# Designing a minibinder against a DUF2000 domain-containing protein

Target sequence: MSTKSVIIVDGSLPTGLKANTAAVLAFSLGKACPELVGPPVRCVDGTELPGITTTPLPILESASPALAALHGEAAAGGLTVFCFTDSALNSRHYDDYIATCAETASAEMTFHGVLVHGPRKAVNRLCGGFPLLR

Starting binder: SFKKLYDMMAIASKAKNADELYAYVQKIISDLLRNGPEEKQEAYKEILLEFVKEMSKKLKLSEKEYKDISYLVSIML

Modelled complex:
């Protein structure tokens, strides 16, 4: 089965926040799809290194309204989708995130990152128009 | 068909510098991903990598410029 994972981050974020957004979304993917992490590897001197992703994980960029549209389309299409929103970005603790989300309608969410995972053709159709983050 | 890819590369061959080439290549990749048949993507990748190599020589791109555009093709396709 040929699958693909892509991350799209809000292009307006500072570089460090773009990187952090992508990293936290990859965390969610790794838990949901642990098979994407390969086995440990061994150096020629016998040193073992933990596994990493088995496939490329392109990081693309977009403006926030297009991220909201992407999230909705990917979820409606039955793809695996994770998001990083204003509620997450502005929270200091997970309890703050919970409380803020409880006061936010889904239509009012502001997206700063989306991860899409699924069949390669479907992911390419939805995500192929976003440029690579430079 | 490969005709569309070669037509797009002909347009991209008009690039005058690394930034223009990067922008053209990104547009080609977006079209291939959204509209191209999945079974041909590996072939498209190989053709596009060779094109980038040829254009890098023609435009006398720096090592970094060539690697950046090659990375764009490799990671996206």
């Amino acid at each position: 089965m040929s699958t693909k994972s892509v991350i799209i981050v809000d292009g307006s974020l500072p570089t460090g926040l773009k990187a952090n957004t992508a990293a936290v979304l990859a965390f969610s993917l790794g838990k949901a799809c642990p098979e994407l992490v390969g086995p440990p590897v061994r150096c020629v001197d016998g040193t073992e290194l933990p596994g990493i992703t088995t496939t490329p994980l392109p990081i693309l960029e977009s403006a926030s309204p297009a991220l909201a549209a992407l999230h909705g389309e990917a979820a409606a299409g039955g793809l695996t989708v994770f998001c990083f929103t204003d509620s997450a970005l502005n929270s200091r603790h997970y309890d703050d995130y919970i409380a803020t989300c409880a006061e936010t309608a889904s239509a009012e969410m502001t997206f700063h990152g989306v991860l899409v995972h699924g069949p390669r053709k479907a992911v390419n159709r939805l995500c192929g128009g976003f440029p690579l983050l430079r | 068909s490969f005709k569309k890819l070669y037509d797009m590369m002909a347009i991209a061959s008009k690039a005058k510098n690394a930034d223009e080439l990067y922008a053209y290549v990104q547009k080609i990749i977006s079209d291939l991903l959204r509209n191209g048949p999945e079974e041909k993507q590996e072939a498209y990748k190989e053709i596009l990598l060779e094109f980038v190599k040829e254009m890098s020589k023609k435009l006398k791109l720096s090592e970094k410029e060539y690697k950046d555009i090659s990375y764009l093709v490799s990671i996206m396709l």

Every structure and binding outcome here comes from computation rather than experiment.

## Step 1: Q41T and I75W

Q: Should I prioritize Q41T with I75W when choosing binders to make?

A: No, predicted binding falls sharply. Binder Q41, in helix 3, hydrogen-bonds to target R120 and N124, while the shorter threonine makes no lasting contact. In helix 4, I75 nestles against target P56, P58 and L132. Tryptophan keeps the prolines but loses L132, perhaps because its ring fits poorly. Binder L77 also loses its backbone hydrogen bond to target R120. The starting binder remains the working design.

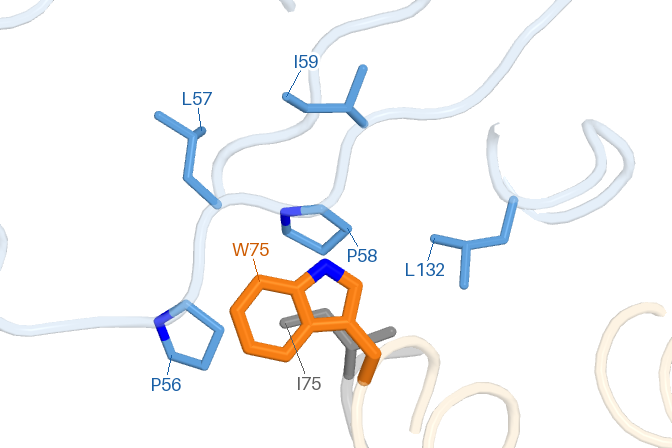
I75W near target P56, P58 and L132, with the old side chain gray, the new one orange and target residues blue. In every panel, a dashed line is a polar contact in that particular model; the description keeps to bonds found in a majority of the models.

## Step 2: S30A and I75V

Q: Does the S30A, I75V variant hold onto the target as well as before?

A: No, it is predicted to hold less well. Alanine lacks the hydroxyl that S30, in helix 2, uses to hydrogen-bond to the backbone of target G128. The smaller V75 keeps target P58 and L132 but misses P56, and binder R34 loses G128. Either trim could be responsible, and neither is kept.

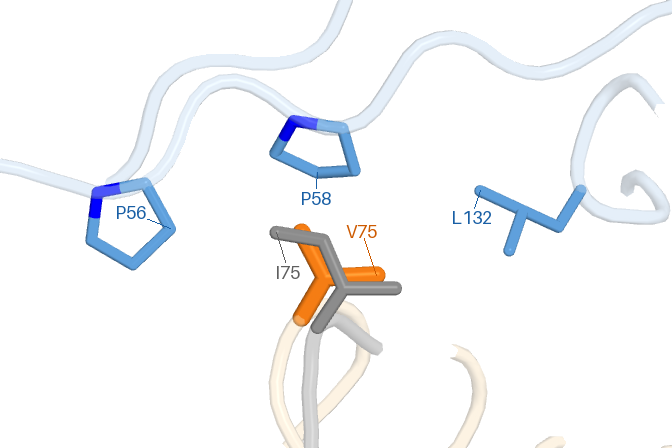
I75V with target P56, P58 and L132.

## Step 3: Y22L and L33K

Q: Do Y22L and L33K damage binding?

A: They do, badly: the prediction no longer places the binder with confidence. In helix 2, Y22 had rested against target R134, and L33 against target N124 and G128. Leucine gives up an aromatic ring suited to arginine, while lysine brings positive charge toward an already basic helix. Both are discarded.

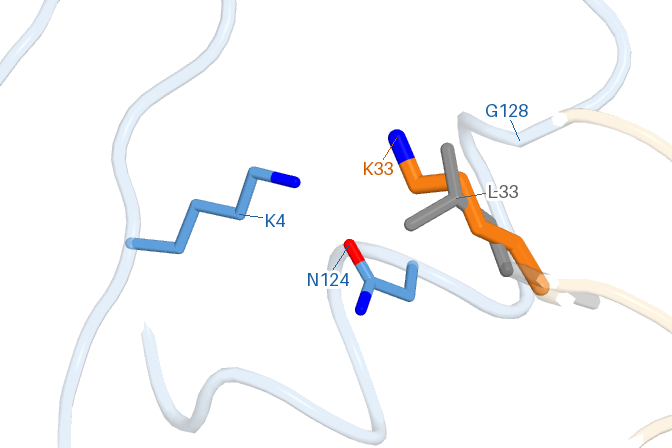
L33K with target K4, N124 and G128.

## Step 4: L33V and I75F

Q: Is L33V with I75F worth prioritizing?

A: No, expected binding drops steeply, and no reliable complex emerges. Both positions stay hydrophobic, so shape may be the problem. Valine could be too short for target N124 and G128, or phenylalanine too bulky beside target P56, P58 and L132.

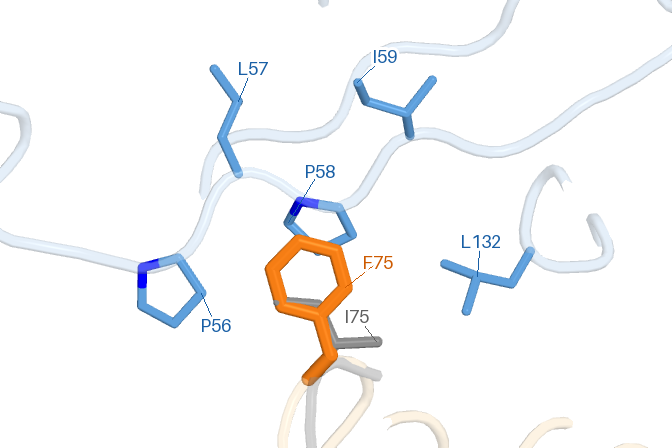
I75F with target P56, P58 and L132.

## Step 5: E38Q and M76Y

Q: Does the binder hold on as well with E38Q and M76Y?

A: No, its predicted hold is far weaker, and its placement is uncertain. E38Q removes a negative charge in helix 3, next to target R120. M76, in helix 4, had touched target L60 and L132 while its backbone hydrogen-bonded to target K4. A rigid tyrosine may not fit where flexible methionine does. The pair is dropped.

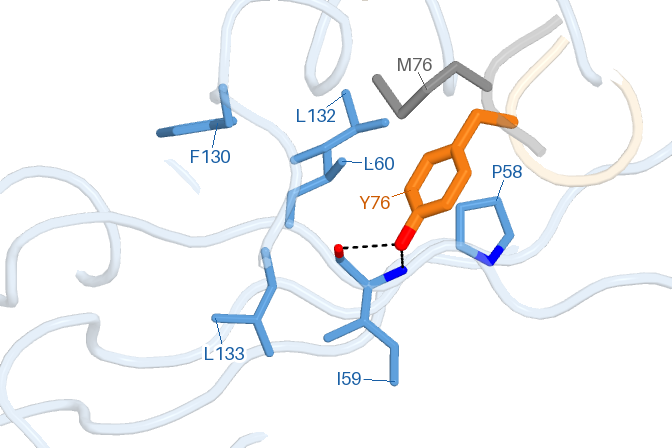
M76Y with target P58, L60, F130 and L132.

## Step 6: Q26A and Y71W

Q: Is binding harmed by Q26A and Y71W?

A: It is; modelled binding suffers. Q26, in helix 2, lies against target P131 and hydrogen-bonds to the backbone of L132, and alanine does neither. In helix 4, W71 touches L132 as tyrosine did. That makes Q26A the likelier cause, although it is not tested alone. The working design stays.

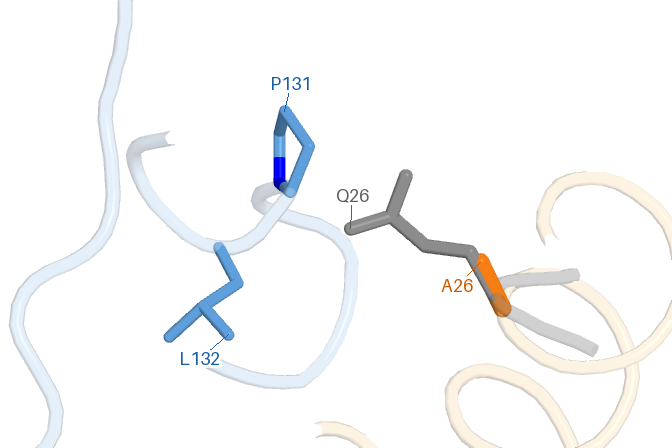
Q26A with target P131 and L132.

## Step 7: Q41M and D68E

Q: Should I prioritize Q41M with D68E?

A: Yes, predicted binding rises. In helix 4, D68 had no regular partner, but the longer glutamate forms a salt bridge with target R134. M41 gives up the hydrogen bonds to target R120 and N124, while the backbones of binder L33, R34 and G36 gain hydrogen bonds to target R125. The credit cannot be divided, and both substitutions enter the working design.

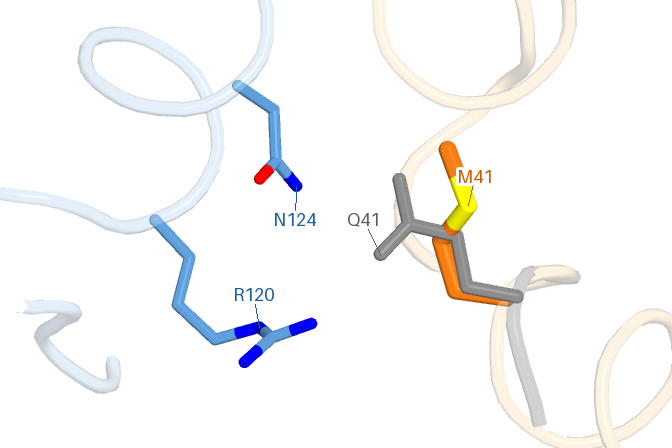
Q41M with target R120 and N124.

## Step 8: Y22T and N35D

Q: Does the Y22T, N35D variant keep its hold?

A: No, it is predicted to hold far less well, with no dependable binding position. N35, in helix 2, only grazes target R125, where an aspartate would seem welcome. Losing the Y22 ring beside target R134 is the more plausible problem, echoing step 3. Neither is kept.

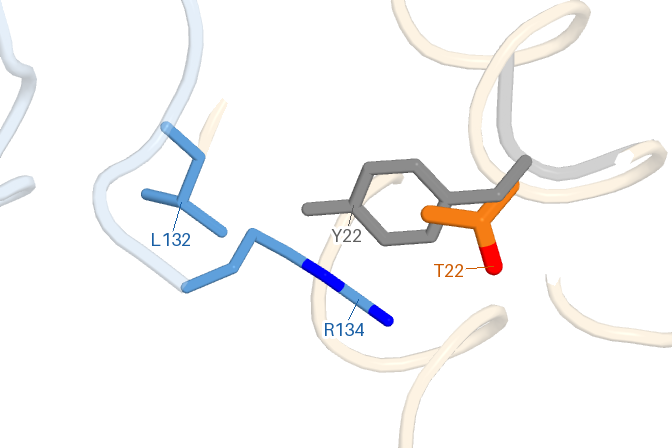
Y22T with target L132 and R134.

## Step 9: R34Q and L77F

Q: Do R34Q and L77F damage binding?

A: They don't; computed binding improves. Q34, in helix 2, keeps the backbone hydrogen bond to target R125 and now lies along G129 as well as G128. Removing a positive charge near R125 may help. The terminal F77 keeps leucine's backbone bond to target R120, with no contact to explain a benefit from its ring. Although binder L33 and G36 lose their bonds to R125, both substitutions join the working design.

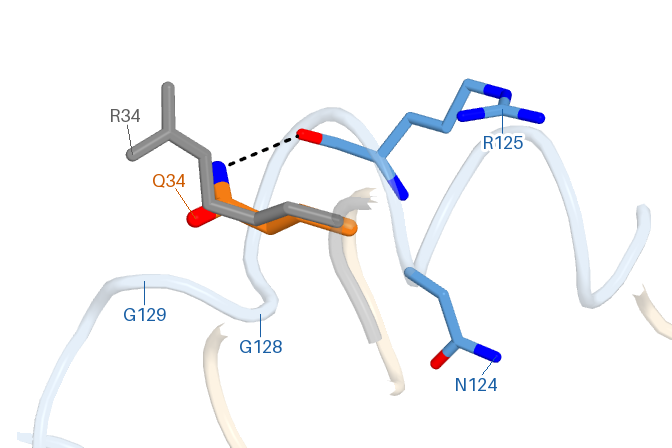
R34Q with target N124, R125, G128 and G129.

## Step 10: I29V and E38D

Q: Should I favor I29V with E38D?

A: There is no particular reason to; predicted binding is about the same. Position 29, in helix 2, stays clear of the target. E38 forms a salt bridge with target R120 in the working design, whereas the shorter aspartate just brushes R120, K121 and N124. Keeping an acid nearby may be enough. The working design is unchanged.

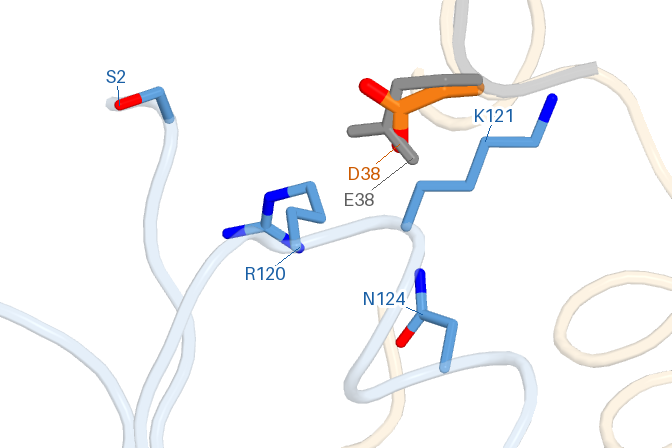
E38D with target R120, K121 and N124.

## Step 11: A23D and P37E

Q: Does the A23D, P37E variant hold on as well as before?

A: Yes, about as well in the prediction. D23, in helix 2, gains only a glancing contact with target R134, and loop position 37 engages nothing either way. Binder Q34 loses its backbone bond to target R125. The extra acids bring no net gain and are left out.

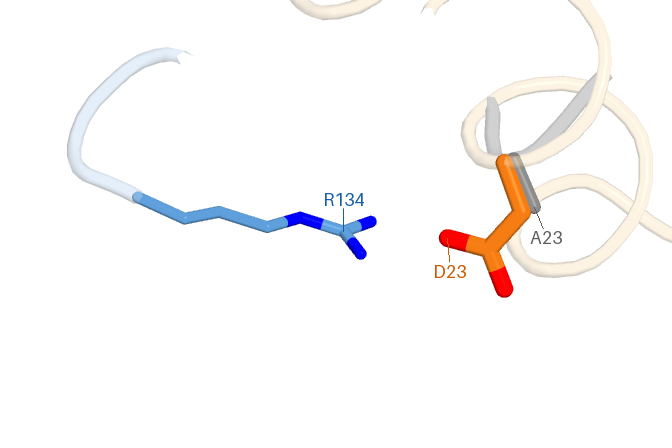
A23D with target R134.

## Step 12: L33N and E38W

Q: Do L33N and E38W hurt binding?

A: They do; modelled binding suffers heavily. N33 keeps target N124 but loses G128, and W38 trades the R120 salt bridge for contact with target K121 and R125. Binder I75 gains a backbone bond to target K4, and M76 reaches G128. However, binder Q26, S30 and Q34 lose their hydrogen bonds, suggesting that helix 2 has shifted. The pair is discarded.

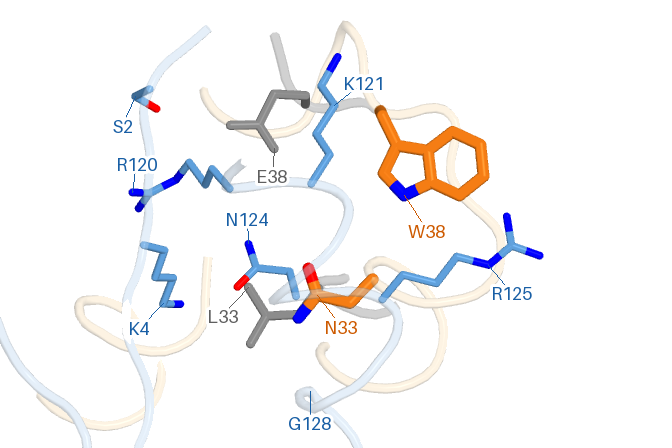
L33N and E38W with target R120, K121, N124, R125 and G128.

## Step 13: D19W and Q34N

Q: Should D19W with Q34N be a priority?

A: No, predicted binding falls a long way. D19, in helix 2, forms a salt bridge with target R134, which tryptophan merely skims. N34 loses target G129 but adds a hydrogen bond to the backbone of N124, and binder L33 and G36 regain theirs to target R125. The lost salt bridge may outweigh these additions. Neither substitution is kept.

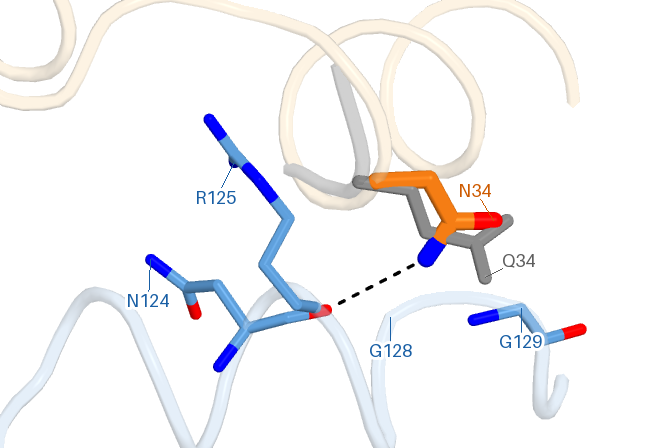
Q34N with target N124, R125, G128 and G129.

## Step 14: Y22E and F77Q

Q: Does the binder hold as well with Y22E and F77Q?

A: No, its expected hold is much weaker, and the modelled complex is unreliable. Glutamate complements the charge of target R134 but lacks tyrosine's flat face. Position 77 had bonded to target R120 through its backbone, which glutamine could also do in principle. Suspicion falls on Y22E, though F77Q is not cleared.

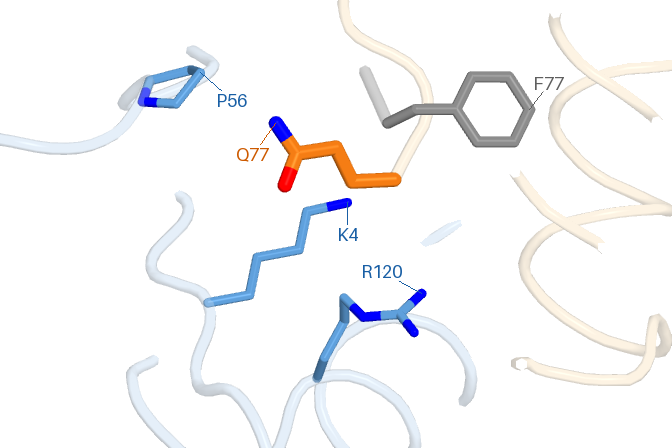
F77Q with target K4, P56 and R120.

## Step 15: Q26E and F77L

Q: Is binding damaged by Q26E and F77L?

A: It is, severely, in the prediction. E26 hardly meets target P131 and L132 and loses the hydrogen bond, possibly because glutamate cannot donate one as glutamine can. Binder D19 also loses its salt bridge to target R134, though binder L33 and G36 regain bonds to R125. L77 keeps the backbone bond to target R120 and served in earlier designs, so Q26E is the stronger suspect. Both are dropped.

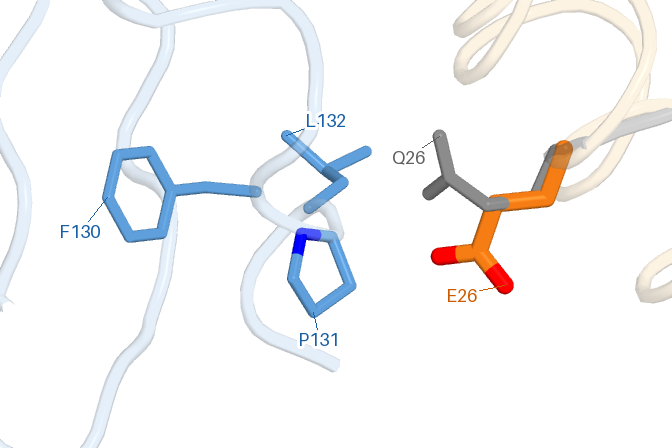
Q26E with target F130, P131 and L132.

## Step 16: Y22S and I75L

Q: Should I prioritize Y22S with I75L?

A: No, computed binding drops greatly. S22 hydrogen-bonds to target R134, but the ring contact is gone, as is the salt bridge from binder D19. L75 touches target P56, P58 and L132, just as isoleucine does. The damage therefore seems to center on R134, and the working design stands.

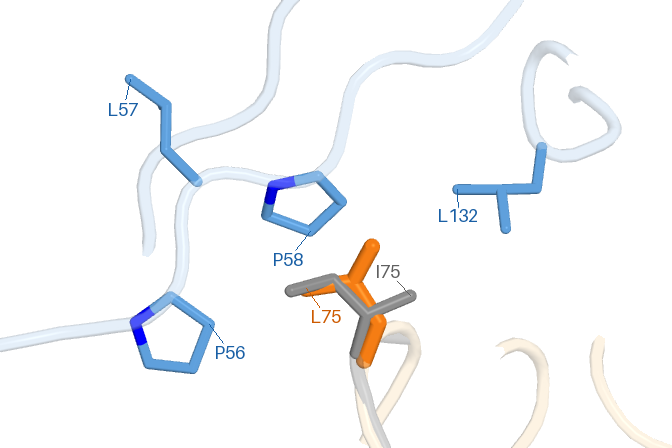
I75L with target P56, P58 and L132.

## Step 17: N35Y and L72Q

Q: Does the N35Y, L72Q variant hold on as well?

A: Yes, its predicted hold is about equal. Y35 loses a faint contact with target R125, and Q72, in helix 4, still lies against target L132. Binder Q26 and Q34 lose their hydrogen bonds to L132 and R125, and the contacts do not explain why this costs so little. The pair is not adopted.

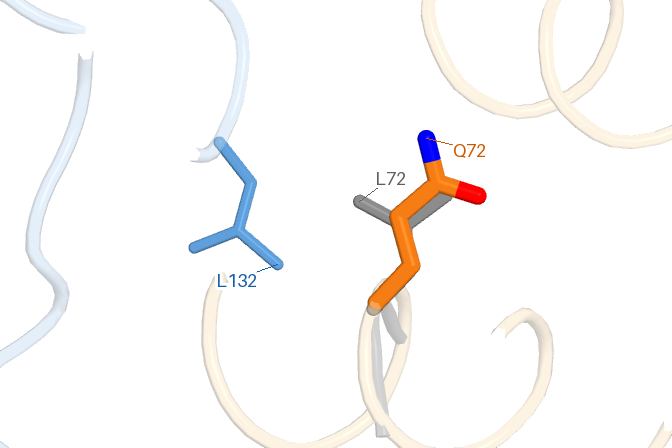
L72Q with target L132.

## Step 18: N35Y and E68S

Q: Do N35Y and E68S damage binding?

A: They don't; modelled binding is roughly stable. Y35 again stays off the target, and serine gives up the salt bridge from position 68 to target R134. That bridge appears dispensable here, which cautions against crediting it for step 7. The working design stays.

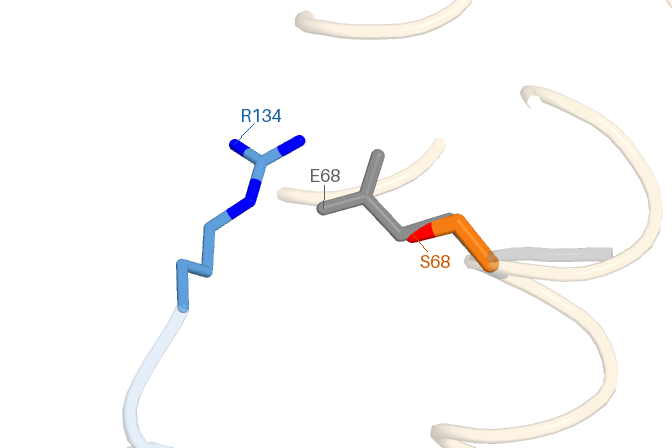
E68S with target R134.

## Step 19: L33N and Q34E

Q: Is L33N with Q34E one to prioritize?

A: No, predicted binding falls sharply. N33 hydrogen-bonds to target N124 but leaves G128, and E34 loses target R125, G128 and G129. Binder E38 gains a hydrogen bond to target S2 and still touches R120, but without its salt bridge. Binder D19 and Q26 lose their bonds to R134 and L132. As in step 12, helix 2 appears to slip, and neither substitution is kept.

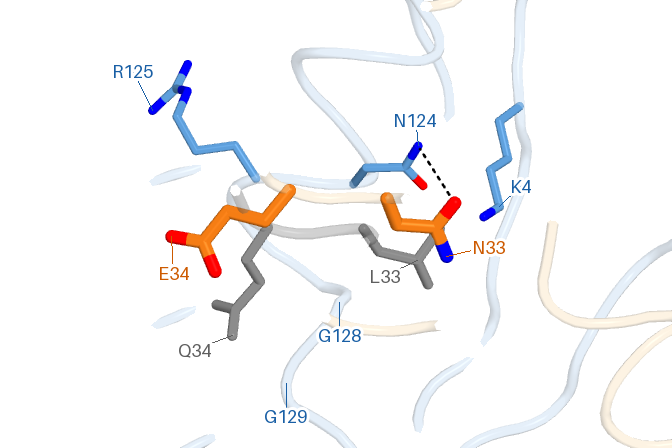
L33N and Q34E with target N124, R125, G128 and G129.

## The final design

Final binder: SFKKLYDMMAIASKAKNADELYAYVQKIISDLLQNGPEEKMEAYKEILLEFVKEMSKKLKLSEKEYKEISYLVSIMF

The best design comes from step 9 and carries R34Q, Q41M, D68E and L77F. It is predicted to bind far better than the starting binder, with a confidently modelled interface.

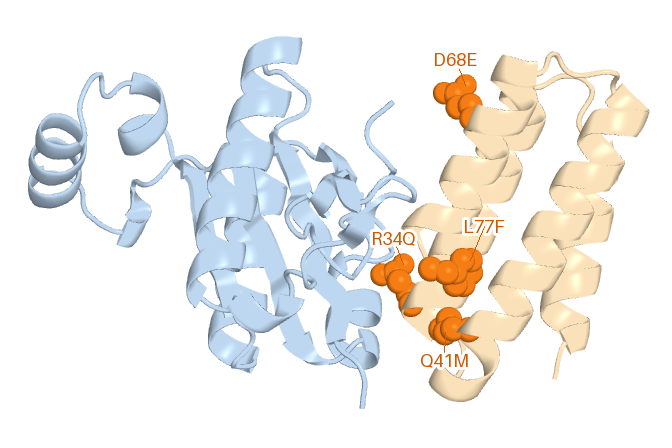
The final complex, with the target pale blue, the binder pale orange and side chains that differ from the start as orange spheres.

## What this target wants

Because substitutions come in pairs, preferences at single positions are inferences.

Along binder helix 2, the predictions favor an acid at 19 and tyrosine at 22, both facing target R134. They favor Q26 and S30 as hydrogen-bond partners for the target backbone at L132 and G128, leucine at 33 against N124 and G128, and glutamine at 34 along G128 and G129. Every variant replacing Y22, Q26 or L33 fares worse.

On helix 4, the predictions favor moderately sized hydrophobic side chains, with I75 against target P56, P58 and L132, and M76 against L60 and L132. Binder Y71 and L72 also cover L132. Near target R120, they favor an acid at binder position 38 and a backbone hydrogen bond from the terminal F77.

Binder positions 23, 29, 35, 37, 68 and 72 each tolerate at least one change, and M41 is carried forward without directly gripping the target. The predictions argue against aromatic rings at 75 or 76, losing the acid at 19 or 38, and trading the close fit of Y22 or L33 for a new hydrogen bond.